Researcher: Which surface of the target, a DUF1902 domain-containing protein from Streptomyces, does this nanobody cover?

Modeller: It lies across several strands and a neighbouring helix, where exposed hydrophobic side chains sit among charged ones. Every structure and outcome here is computed, and nothing is measured.

Researcher: The target sequence is: MATTTYWTWIVECDEPGTGRRIASEGEVLAPLDATEQEIRQRLFPDLTAELQRRYGAGFQVEDLAPSCRFDRK

The starting nanobody is: QVQLVESGGGLVQAGGSLRLSCTASGRTFSIAQMAWFRQAPGKEREFLATVYWSSGGTYYMDSVKGRFTISRDKGKNTVYLQMDSLKPEDTAVYYCTAIGYSEPNGRYWGQGTQVTVSS

A model of the two together, with the target as the first chain:
């Protein structure tokens, strides 16, 4: 019986202040009973680092938090 | 393509320790997460532990918490599983898995390394 599952995260929006198009998605492996809040807490530091790699060191994923969507597969 | 290569398995007496390693190589440079699973003969594959790559945050199943420690070395694209206080019930093939941010993304699995814990 599986104890973890894959979750999909999606960030798709225009960045506040700049208007820059942000469009990224991926997966995260998390416990089956994880809440969206728990996944956000575990993912956001890593997501910030990745999006800063893609869009520049000043990028702040917290400014886009309402744009992040998490769907359990 | 990304390849995951596990090493460090072997035979050990109960109460002993082993350290597994898994190195990701290939074209992807955007590891998001790595994890360890295991599968004993006749049983389903079981999640053990994961590490989120940039932050280093970890999560463990209760069955191994306190005995196993996952860690990573970002410079070597390598995840480790330190296994202490091993029991015969830990006998299994141990698999490394990775999730990448890069396109094409996906789930990557190693071929596994055998750990055998004798009484």
């Amino acid at each position: 019986m599986a104890t973890t599952t894959y979750w999909t995260w999606i960030v798709e929006c225009d960045e506040p202040g700049t208007g820059r198009r942000i469009a990224s998605e991926g997966e995260v492996l998390a416990p089956l009973d994880a809440t969206e809040q728990e996944i956000r807490q575990r993912l956001f530091p890593d997501l910030t680092a990745e999006l800063q790699r893609r869009y520049g060191a000043g990028f702040q994923v917290e400014d886009l938090a309402p744009s992040c969507r998490f769907d359990r597969k | 393509q990304v390849q995951l290569v596990e090493s460090g398995g072997g035979l050990v007496q109960a109460g002993g320790s082993l350290r597994l390693s898994c190195t990701a190589s290939g074209r992807t440079f955007s590891i998001a997460q790595m994890a360890w699973f295991r599968q004993a003969p006749g049983k389903e594959r079981e999640f053990l532990a994961t590490v989120y790559w940039s932050s280093g945050g970890t999560y463990y199943m209760d069955s191994v918490k306190g005995r196993f420690t996952i860690s990573r070395d970002k410079g070597k694209n390598t995840v480790y599983l330190q296994m202490d206080s091993l029991k015969p019930e830990d006998t299994a093939v141990y698999y490394c898995t990775a999730i990448g941010y890069s396109e094409p993304n996906g789930r990557y699995w190693g071929q596994g390394t055998q750990v055998t814990v004798s009484s």

Numbering runs sequentially along each chain, with no antibody scheme. Replacements are always in the binder, and each round builds on the incumbent, the best design so far.

Take Gln33 to Trp, Tyr52 to His and Ile99 to Leu. Gln33 and Tyr52 hydrogen-bond to the target's Leu29 backbone, and Ile99 rests on that strand. Does predicted binding drop?

Modeller: Yes, sharply, and no reliable pose emerges. Disturbing three neighbours of one strand may be too much, but the blame cannot be divided.

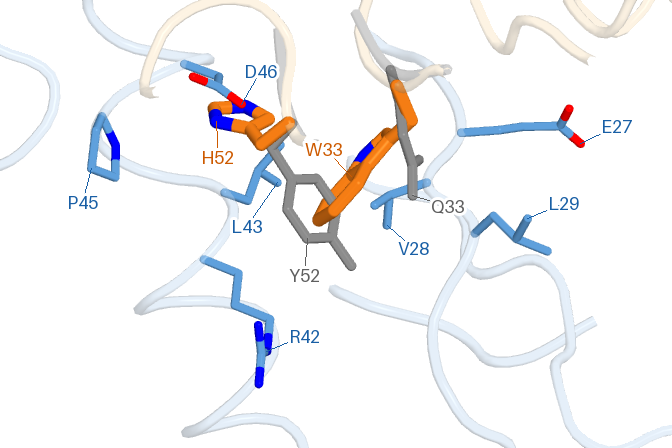
Tyr52 to His and Gln33 to Trp, laid onto the earlier pose near target Leu29, with old side chains gray, new ones orange and target residues blue. Dashes in these pictures mark polar contacts in a single prediction; the text goes by what most predictions agree on, which may be fewer bonds.

Researcher: Is it predicted to bind better or worse after Tyr52 to Glu, Ser55 to Leu and Arg107 to Trp? Tyr52 also lies against target Val28 and Arg42, Ser55 hydrogen-bonds to target Asp46, and Arg107 forms a salt bridge with target Glu27.

Modeller: Worse, the prediction suggests, with the pose uncertain. Losing the salt bridge and putting a charge beside a valine could both hurt.

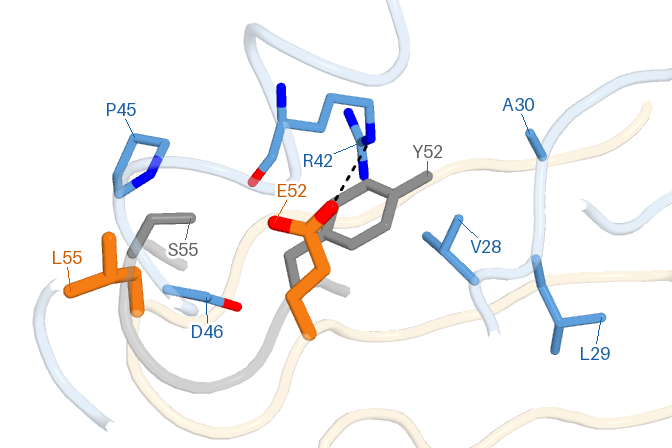
Tyr52 to Glu and Ser55 to Leu, with target Val28, Arg42 and Asp46.

Researcher: Following Ala32 to Lys, Ser55 to Leu and Arg107 to Leu, how does it compare with the incumbent? Ala32 only grazes target Asp46; the others hold target Asp46 and Glu27.

Modeller: It is predicted to bind worse, and cannot be placed with confidence. Neither leucine can reproduce the polar side-chain bonds it displaces, which may matter.

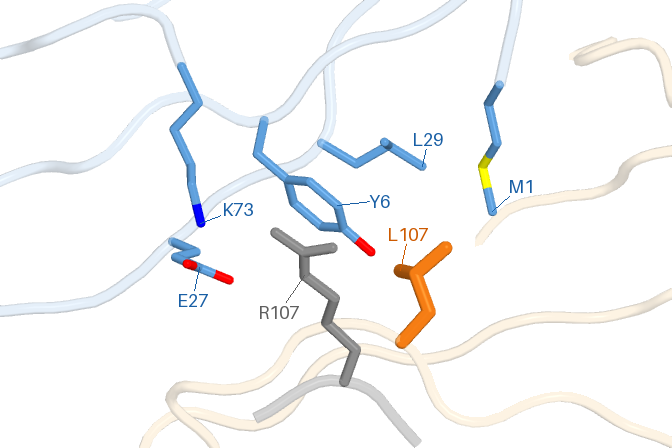
Arg107 to Leu, with target Tyr6, Glu27 and Lys73.

Researcher: Ser55 bonds to target Asp46 through both backbone and hydroxyl. True or false: Ser55 to Ala alone would favor predicted binding.

Modeller: False; predicted binding is about the same, and the incumbent stays. Alanine keeps the backbone bond and touches target Pro45, so the hydroxyl seems dispensable.

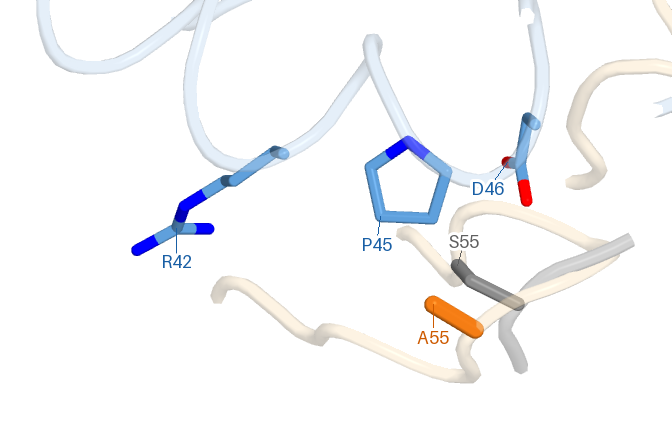
Ser55 to Ala, with target Pro45 and Asp46.

Researcher: The backbone of Thr58 hydrogen-bonds to target Arg42. If the incumbent acquires Thr58 to Trp, which way does modelled binding move?

Modeller: Probably nowhere; the prediction is flat, so threonine stays. The backbone bond persists and the new ring finds no partner, which suggests the side chain matters little.

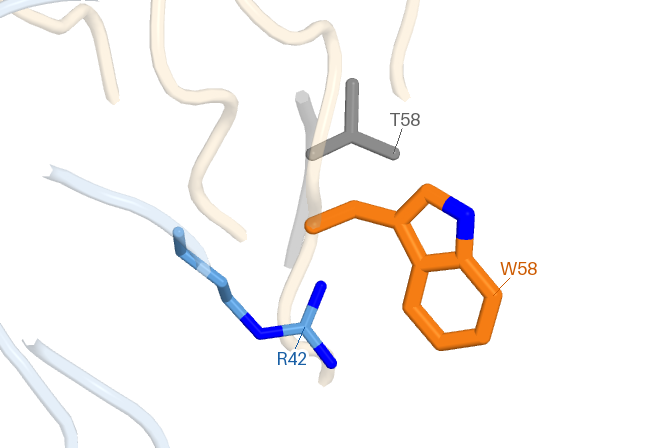
Thr58 to Trp, with target Arg42.

Researcher: Does computed binding get worse or better with Ser30 to Asp, Tyr101 to Leu and Arg107 to Gly? Ser30 hydrogen-bonds to target Glu50 and Arg53, Tyr101 leans on target Trp9 and Glu50, and Arg107 pairs with target Glu27.

Modeller: Worse is the expectation, with no dependable pose. The aspartate might repel target Glu50, while an aromatic ring and a salt bridge disappear.

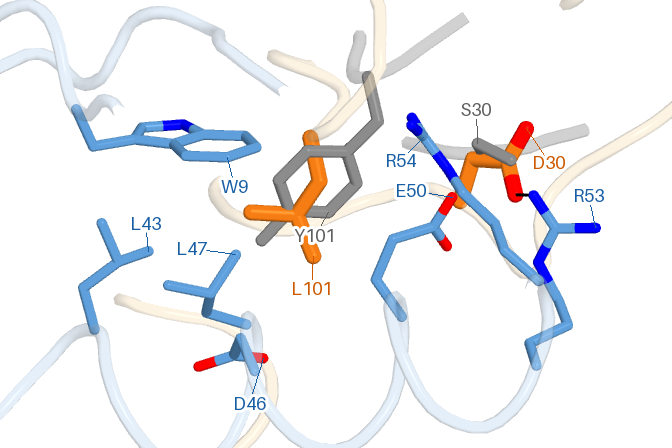
Tyr101 to Leu and Ser30 to Asp, with target Trp9, Glu50 and Arg53.

Researcher: Judge Gln33 to Leu, Tyr52 to His and Tyr101 to Asn. The first two old residues grip target Leu29, and the third covers target Trp9. Is binding expected to drop?

Modeller: Yes, predicted binding drops, and the placement is unresolved. Shrinking both tyrosines plausibly leaves hydrophobic surface uncovered.

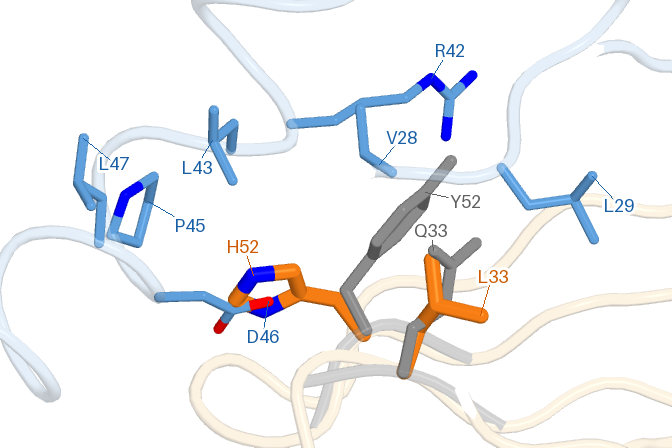
Tyr52 to His and Gln33 to Leu, laid onto the earlier pose near target Val28 and Leu29.

Researcher: Is it expected to bind better or worse after Ser54 to Tyr, Gly57 to Asn and Gly106 to Asn? Ser54 touches target Asp46, and neither glycine has a steady partner.

Modeller: Far better in the prediction, and this becomes the incumbent. Tyr54 keeps the backbone bond to target Asp46 and reaches target Ala49. Asn57 hydrogen-bonds to the target's Arg42 backbone, and Asn106 to its Glu27. Larger side chains apparently fill unused space, though none can be credited alone.

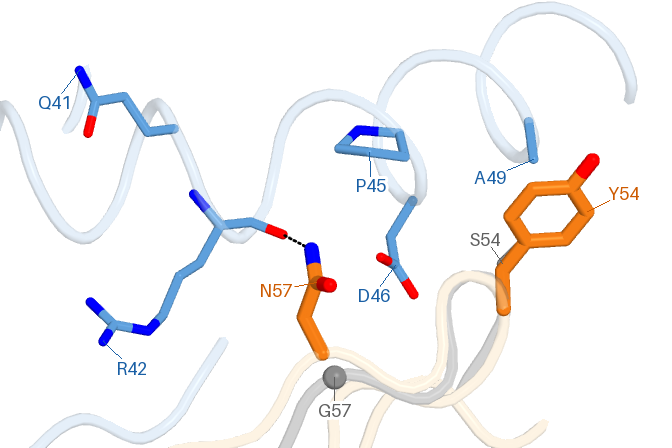
Ser54 to Tyr and Gly57 to Asn, with target Arg42, Asp46 and Ala49.

Researcher: Arg107 lies on target Tyr6 and pairs with target Glu27, but sits near the like charge of target Lys73. Following Arg107 to Ser, how does the binder compare?

Modeller: Its predicted binding is worse. Serine hydrogen-bonds to target Tyr6, but the salt bridge goes, and binder Ile99 and Asn106 also lose target Glu27. Arginine's attraction and reach seem to outweigh any repulsion.

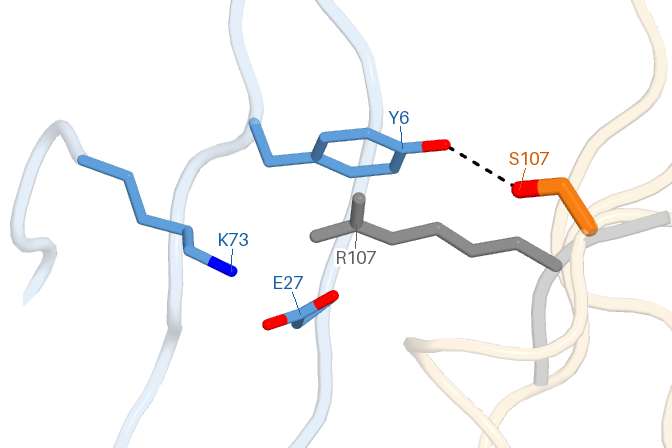
Arg107 to Ser, with target Tyr6, Glu27 and Lys73.

Researcher: Tyr101 rests on target Trp9 and Glu50. True or false: Tyr101 to Trp would favor predicted binding.

Modeller: True, as computed, and it is carried forward. Tryptophan keeps both contacts, adds target Asp46 and Leu47, and makes a backbone bond to target Arg54. The broader ring probably fills the space between strand and helix more completely.

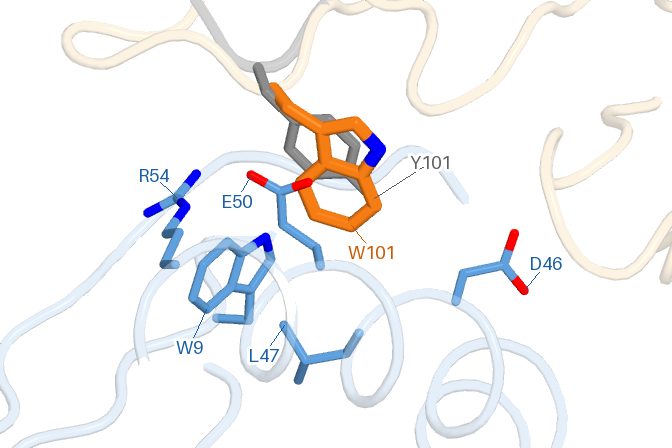
Tyr101 to Trp, with target Trp9, Leu47 and Glu50.

Researcher: Suppose the incumbent acquires Tyr59 to Ile, Trp101 to Leu and Arg107 to Ile. Tyr59 spans target Pro31, Glu38 and Arg42, Trp101 covers target Trp9 and Leu47, and Arg107 holds target Glu27. Which way does modelled binding move?

Modeller: Steeply downward in the prediction, with no trustworthy pose. These smaller aliphatic side chains likely replace neither the rings nor the charge.

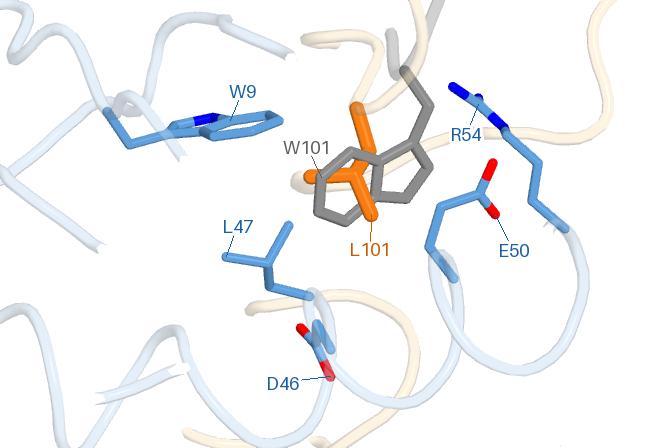
Trp101 to Leu, with target Trp9, Leu47 and Glu50.

Researcher: Is computed binding worse or better with Tyr52 to Leu, Asn57 to Val and Tyr59 to Phe? The old residues hydrogen-bond, respectively, to the target's Leu29 backbone, Arg42 backbone and Glu38.

Modeller: Worse, the model suggests. All three bonds vanish, Leu52 and Phe59 cover less surface, and Val57 has no steady partner. The polar tips appear useful, at least collectively.

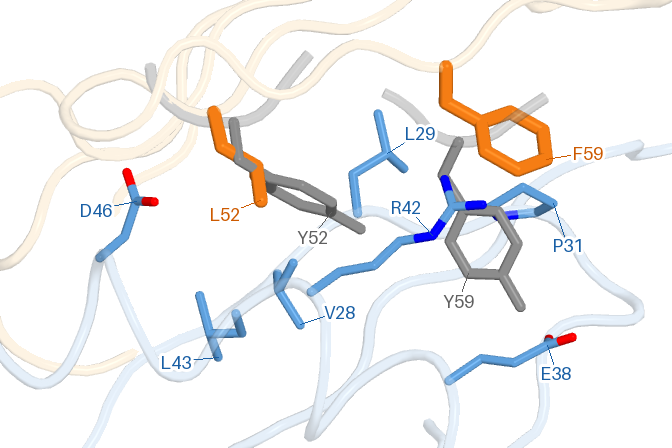
Tyr59 to Phe and Tyr52 to Leu, with target Leu29, Glu38 and Arg42.

Researcher: Thr97 just brushes target Tyr6 and Leu29. Judge Thr97 to Leu: is binding expected to drop?

Modeller: Yes, predicted binding falls a long way. Leucine brushes the same pair, and although binder Phe47 and Gln33 shift their contacts, that hardly explains so large a loss. Leucine might disturb the nanobody's own packing.

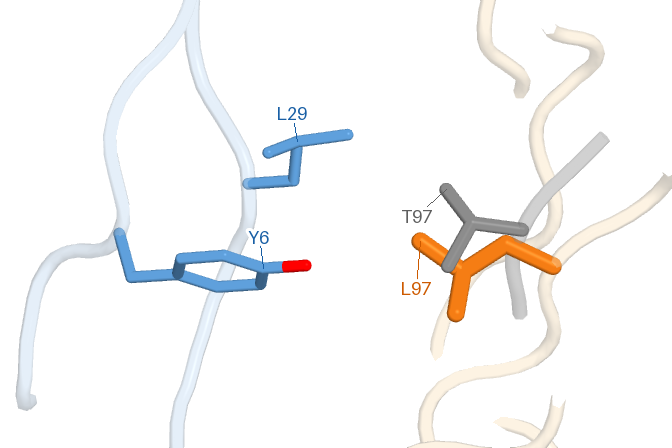
Thr97 to Leu, with target Tyr6 and Leu29.

Researcher: Is it predicted to bind better or worse after Ser55 to Thr, Tyr59 to Arg and Thr97 to Val? Ser55 bonds to target Asp46, Tyr59 lies across the target's Pro31 loop and adjoining helix, and Thr97 makes only glancing contact.

Modeller: Much worse, as modelled. Thr55 keeps its bonds, and Val97 has no steady contact. Arg59 forms a salt bridge with target Glu38, but loses most of the ring's packing and approaches the positive target Arg42. That trade may be costly, as may changing position 97.

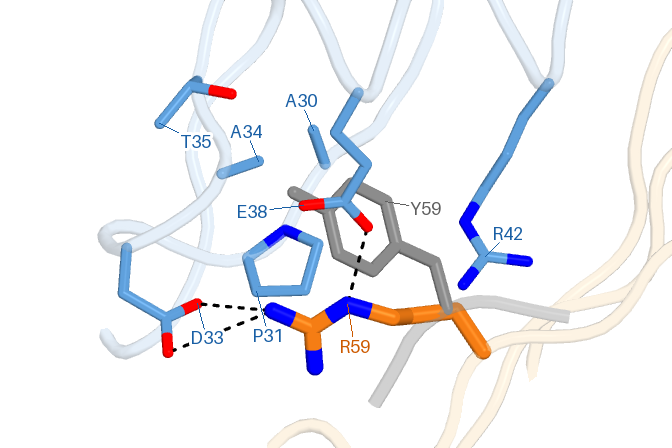
Tyr59 to Arg, with target Pro31, Glu38 and Arg42.

Researcher: Following Tyr52 to Trp, Tyr54 to Arg and Asn57 to Arg, how does it compare? Tyr52 and Asn57 bond to the target backbone at Leu29 and Arg42, and Tyr54 covers target Asp46 and Ala49.

Modeller: It is predicted to bind far worse. Binder Trp52 and Arg54 preserve the packing, but the bond to target Leu29 is gone, and binder Arg57 scarcely reaches target Arg42. Bulk seems a poor substitute for those two hydrogen bonds.

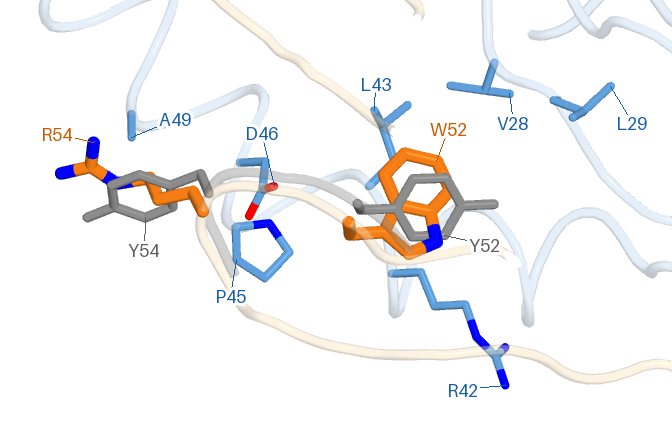
Tyr52 to Trp and Tyr54 to Arg, with target Leu29, Asp46 and Ala49.

Researcher: Gln33 contacts target Val28 and Leu29, while Tyr54 and Ser55 flank target Asp46. True or false: Gln33 to Tyr, Tyr54 to Leu and Ser55 to Tyr would favor modelled binding.

Modeller: False; they strongly disfavor predicted binding, and no pose is convincing. The two new rings may crowd the interface.

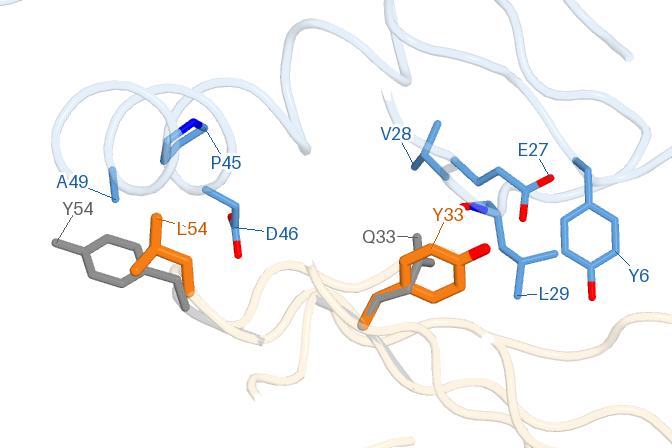
Gln33 to Tyr and Tyr54 to Leu, laid onto the earlier pose near target Leu29 and Asp46.

Researcher: Suppose it acquires Gln33 to Ile, Tyr52 to Glu and Glu103 to Gln. Gln33 and Tyr52 hold the target's Leu29 backbone, and Glu103 pairs with target Arg54. Where does computed binding go?

Modeller: Far downward in the prediction, and the pose is doubtful. A salt bridge is forfeited, and a carboxylate probably suits target Val28 and Leu43 poorly.

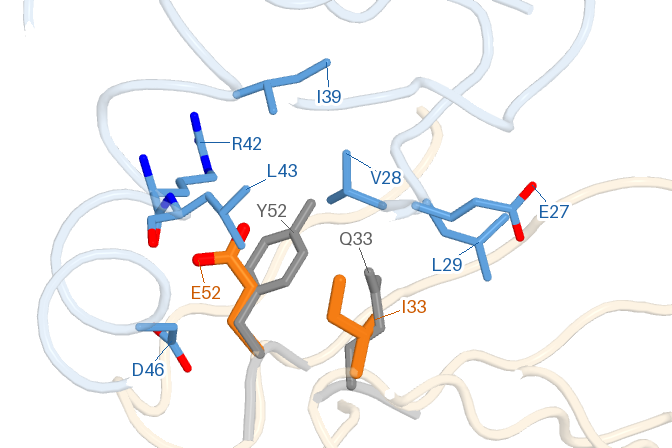
Tyr52 to Glu and Gln33 to Ile, laid onto the earlier pose near target Val28, Leu29 and Leu43.

Researcher: Is predicted binding worse or better with Ala32 to Gln, Gln33 to Ser and Asn105 to Asp? Ala32 grazes target Asp46, Gln33 holds target Val28 and Leu29, and Asn105 touches target Gly26 and Glu27.

Modeller: Better, by the prediction, and all three join the incumbent. Ser33 and Asp105 have no steady partners, but Gln32 hydrogen-bonds to the target's Glu27 backbone and rests on its Val28. It may take over Gln33's hold on the strand, though its contribution is not isolated.

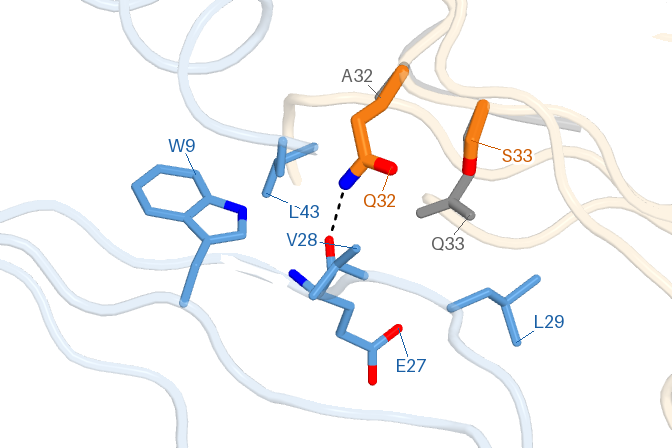
Ala32 to Gln and Gln33 to Ser, with target Glu27, Val28 and Leu29.

Researcher: Judge Ala35 to Leu, Ser55 to His and Asn106 to Thr. Ala35 skims target Leu29, Ser55 meets target Pro45 and Asp46, and Asn106 bonds to target Glu27. Is binding expected to drop?

Modeller: Yes, predicted binding drops heavily. His55 keeps its contacts, and Thr106 switches to target Tyr6. Leu35 presses on target Leu29 while binder Phe37 loses it, so crowding is one possible cause.

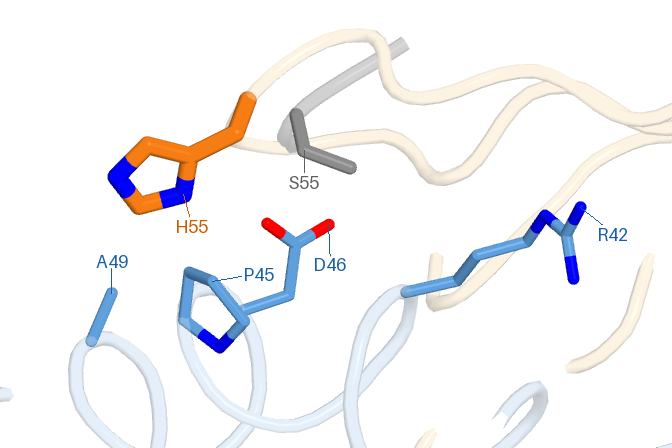
Ser55 to His, with target Pro45 and Asp46.

Researcher: Which design is best overall?

Modeller: The one carrying Gln32, Ser33, Tyr54, Asn57, Trp101, Asp105 and Asn106. It has a confidently modelled interface and far better predicted binding than the start.

Its sequence is: QVQLVESGGGLVQAGGSLRLSCTASGRTFSIQSMAWFRQAPGKEREFLATVYWYSGNTYYMDSVKGRFTISRDKGKNTVYLQMDSLKPEDTAVYYCTAIGWSEPDNRYWGQGTQVTVSS

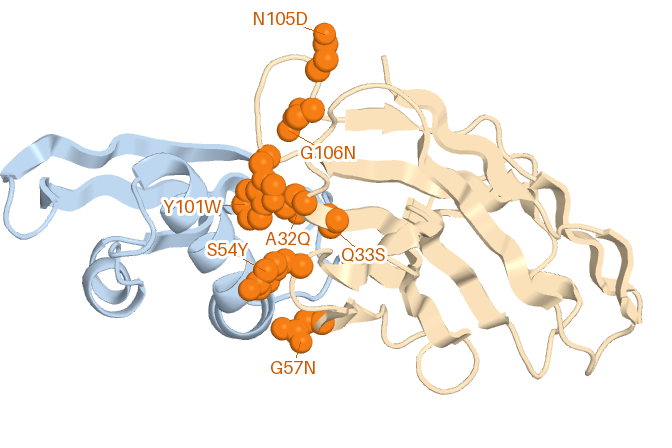
The whole final complex, with the target pale blue, the binder pale orange and side chains that differ from the start as orange spheres.

Researcher: What does this target want from a binder?

Modeller: The predictions favor broad rings and well-placed polar groups. Single replacements give the clearest evidence: tryptophan at binder position 101 against target Trp9 and Leu47, and arginine at 107 beside target Glu27.

Grouped replacements support tyrosines at binder positions 52 and 59, which combine packing with hydrogen bonds to the target's Leu29 backbone and Glu38. They also support Tyr54 over the target helix, and the amides Gln32, Asn57 and Asn106 reaching target Glu27 and Arg42. Binder positions 55 and 58 seem to work mainly through their backbones.

The predictions argue against leucine at binder position 97 and, less directly, against extra bulk at 33 or 35. They also disfavor trading the key tyrosines, the tryptophan or Arg107 for smaller or differently charged side chains.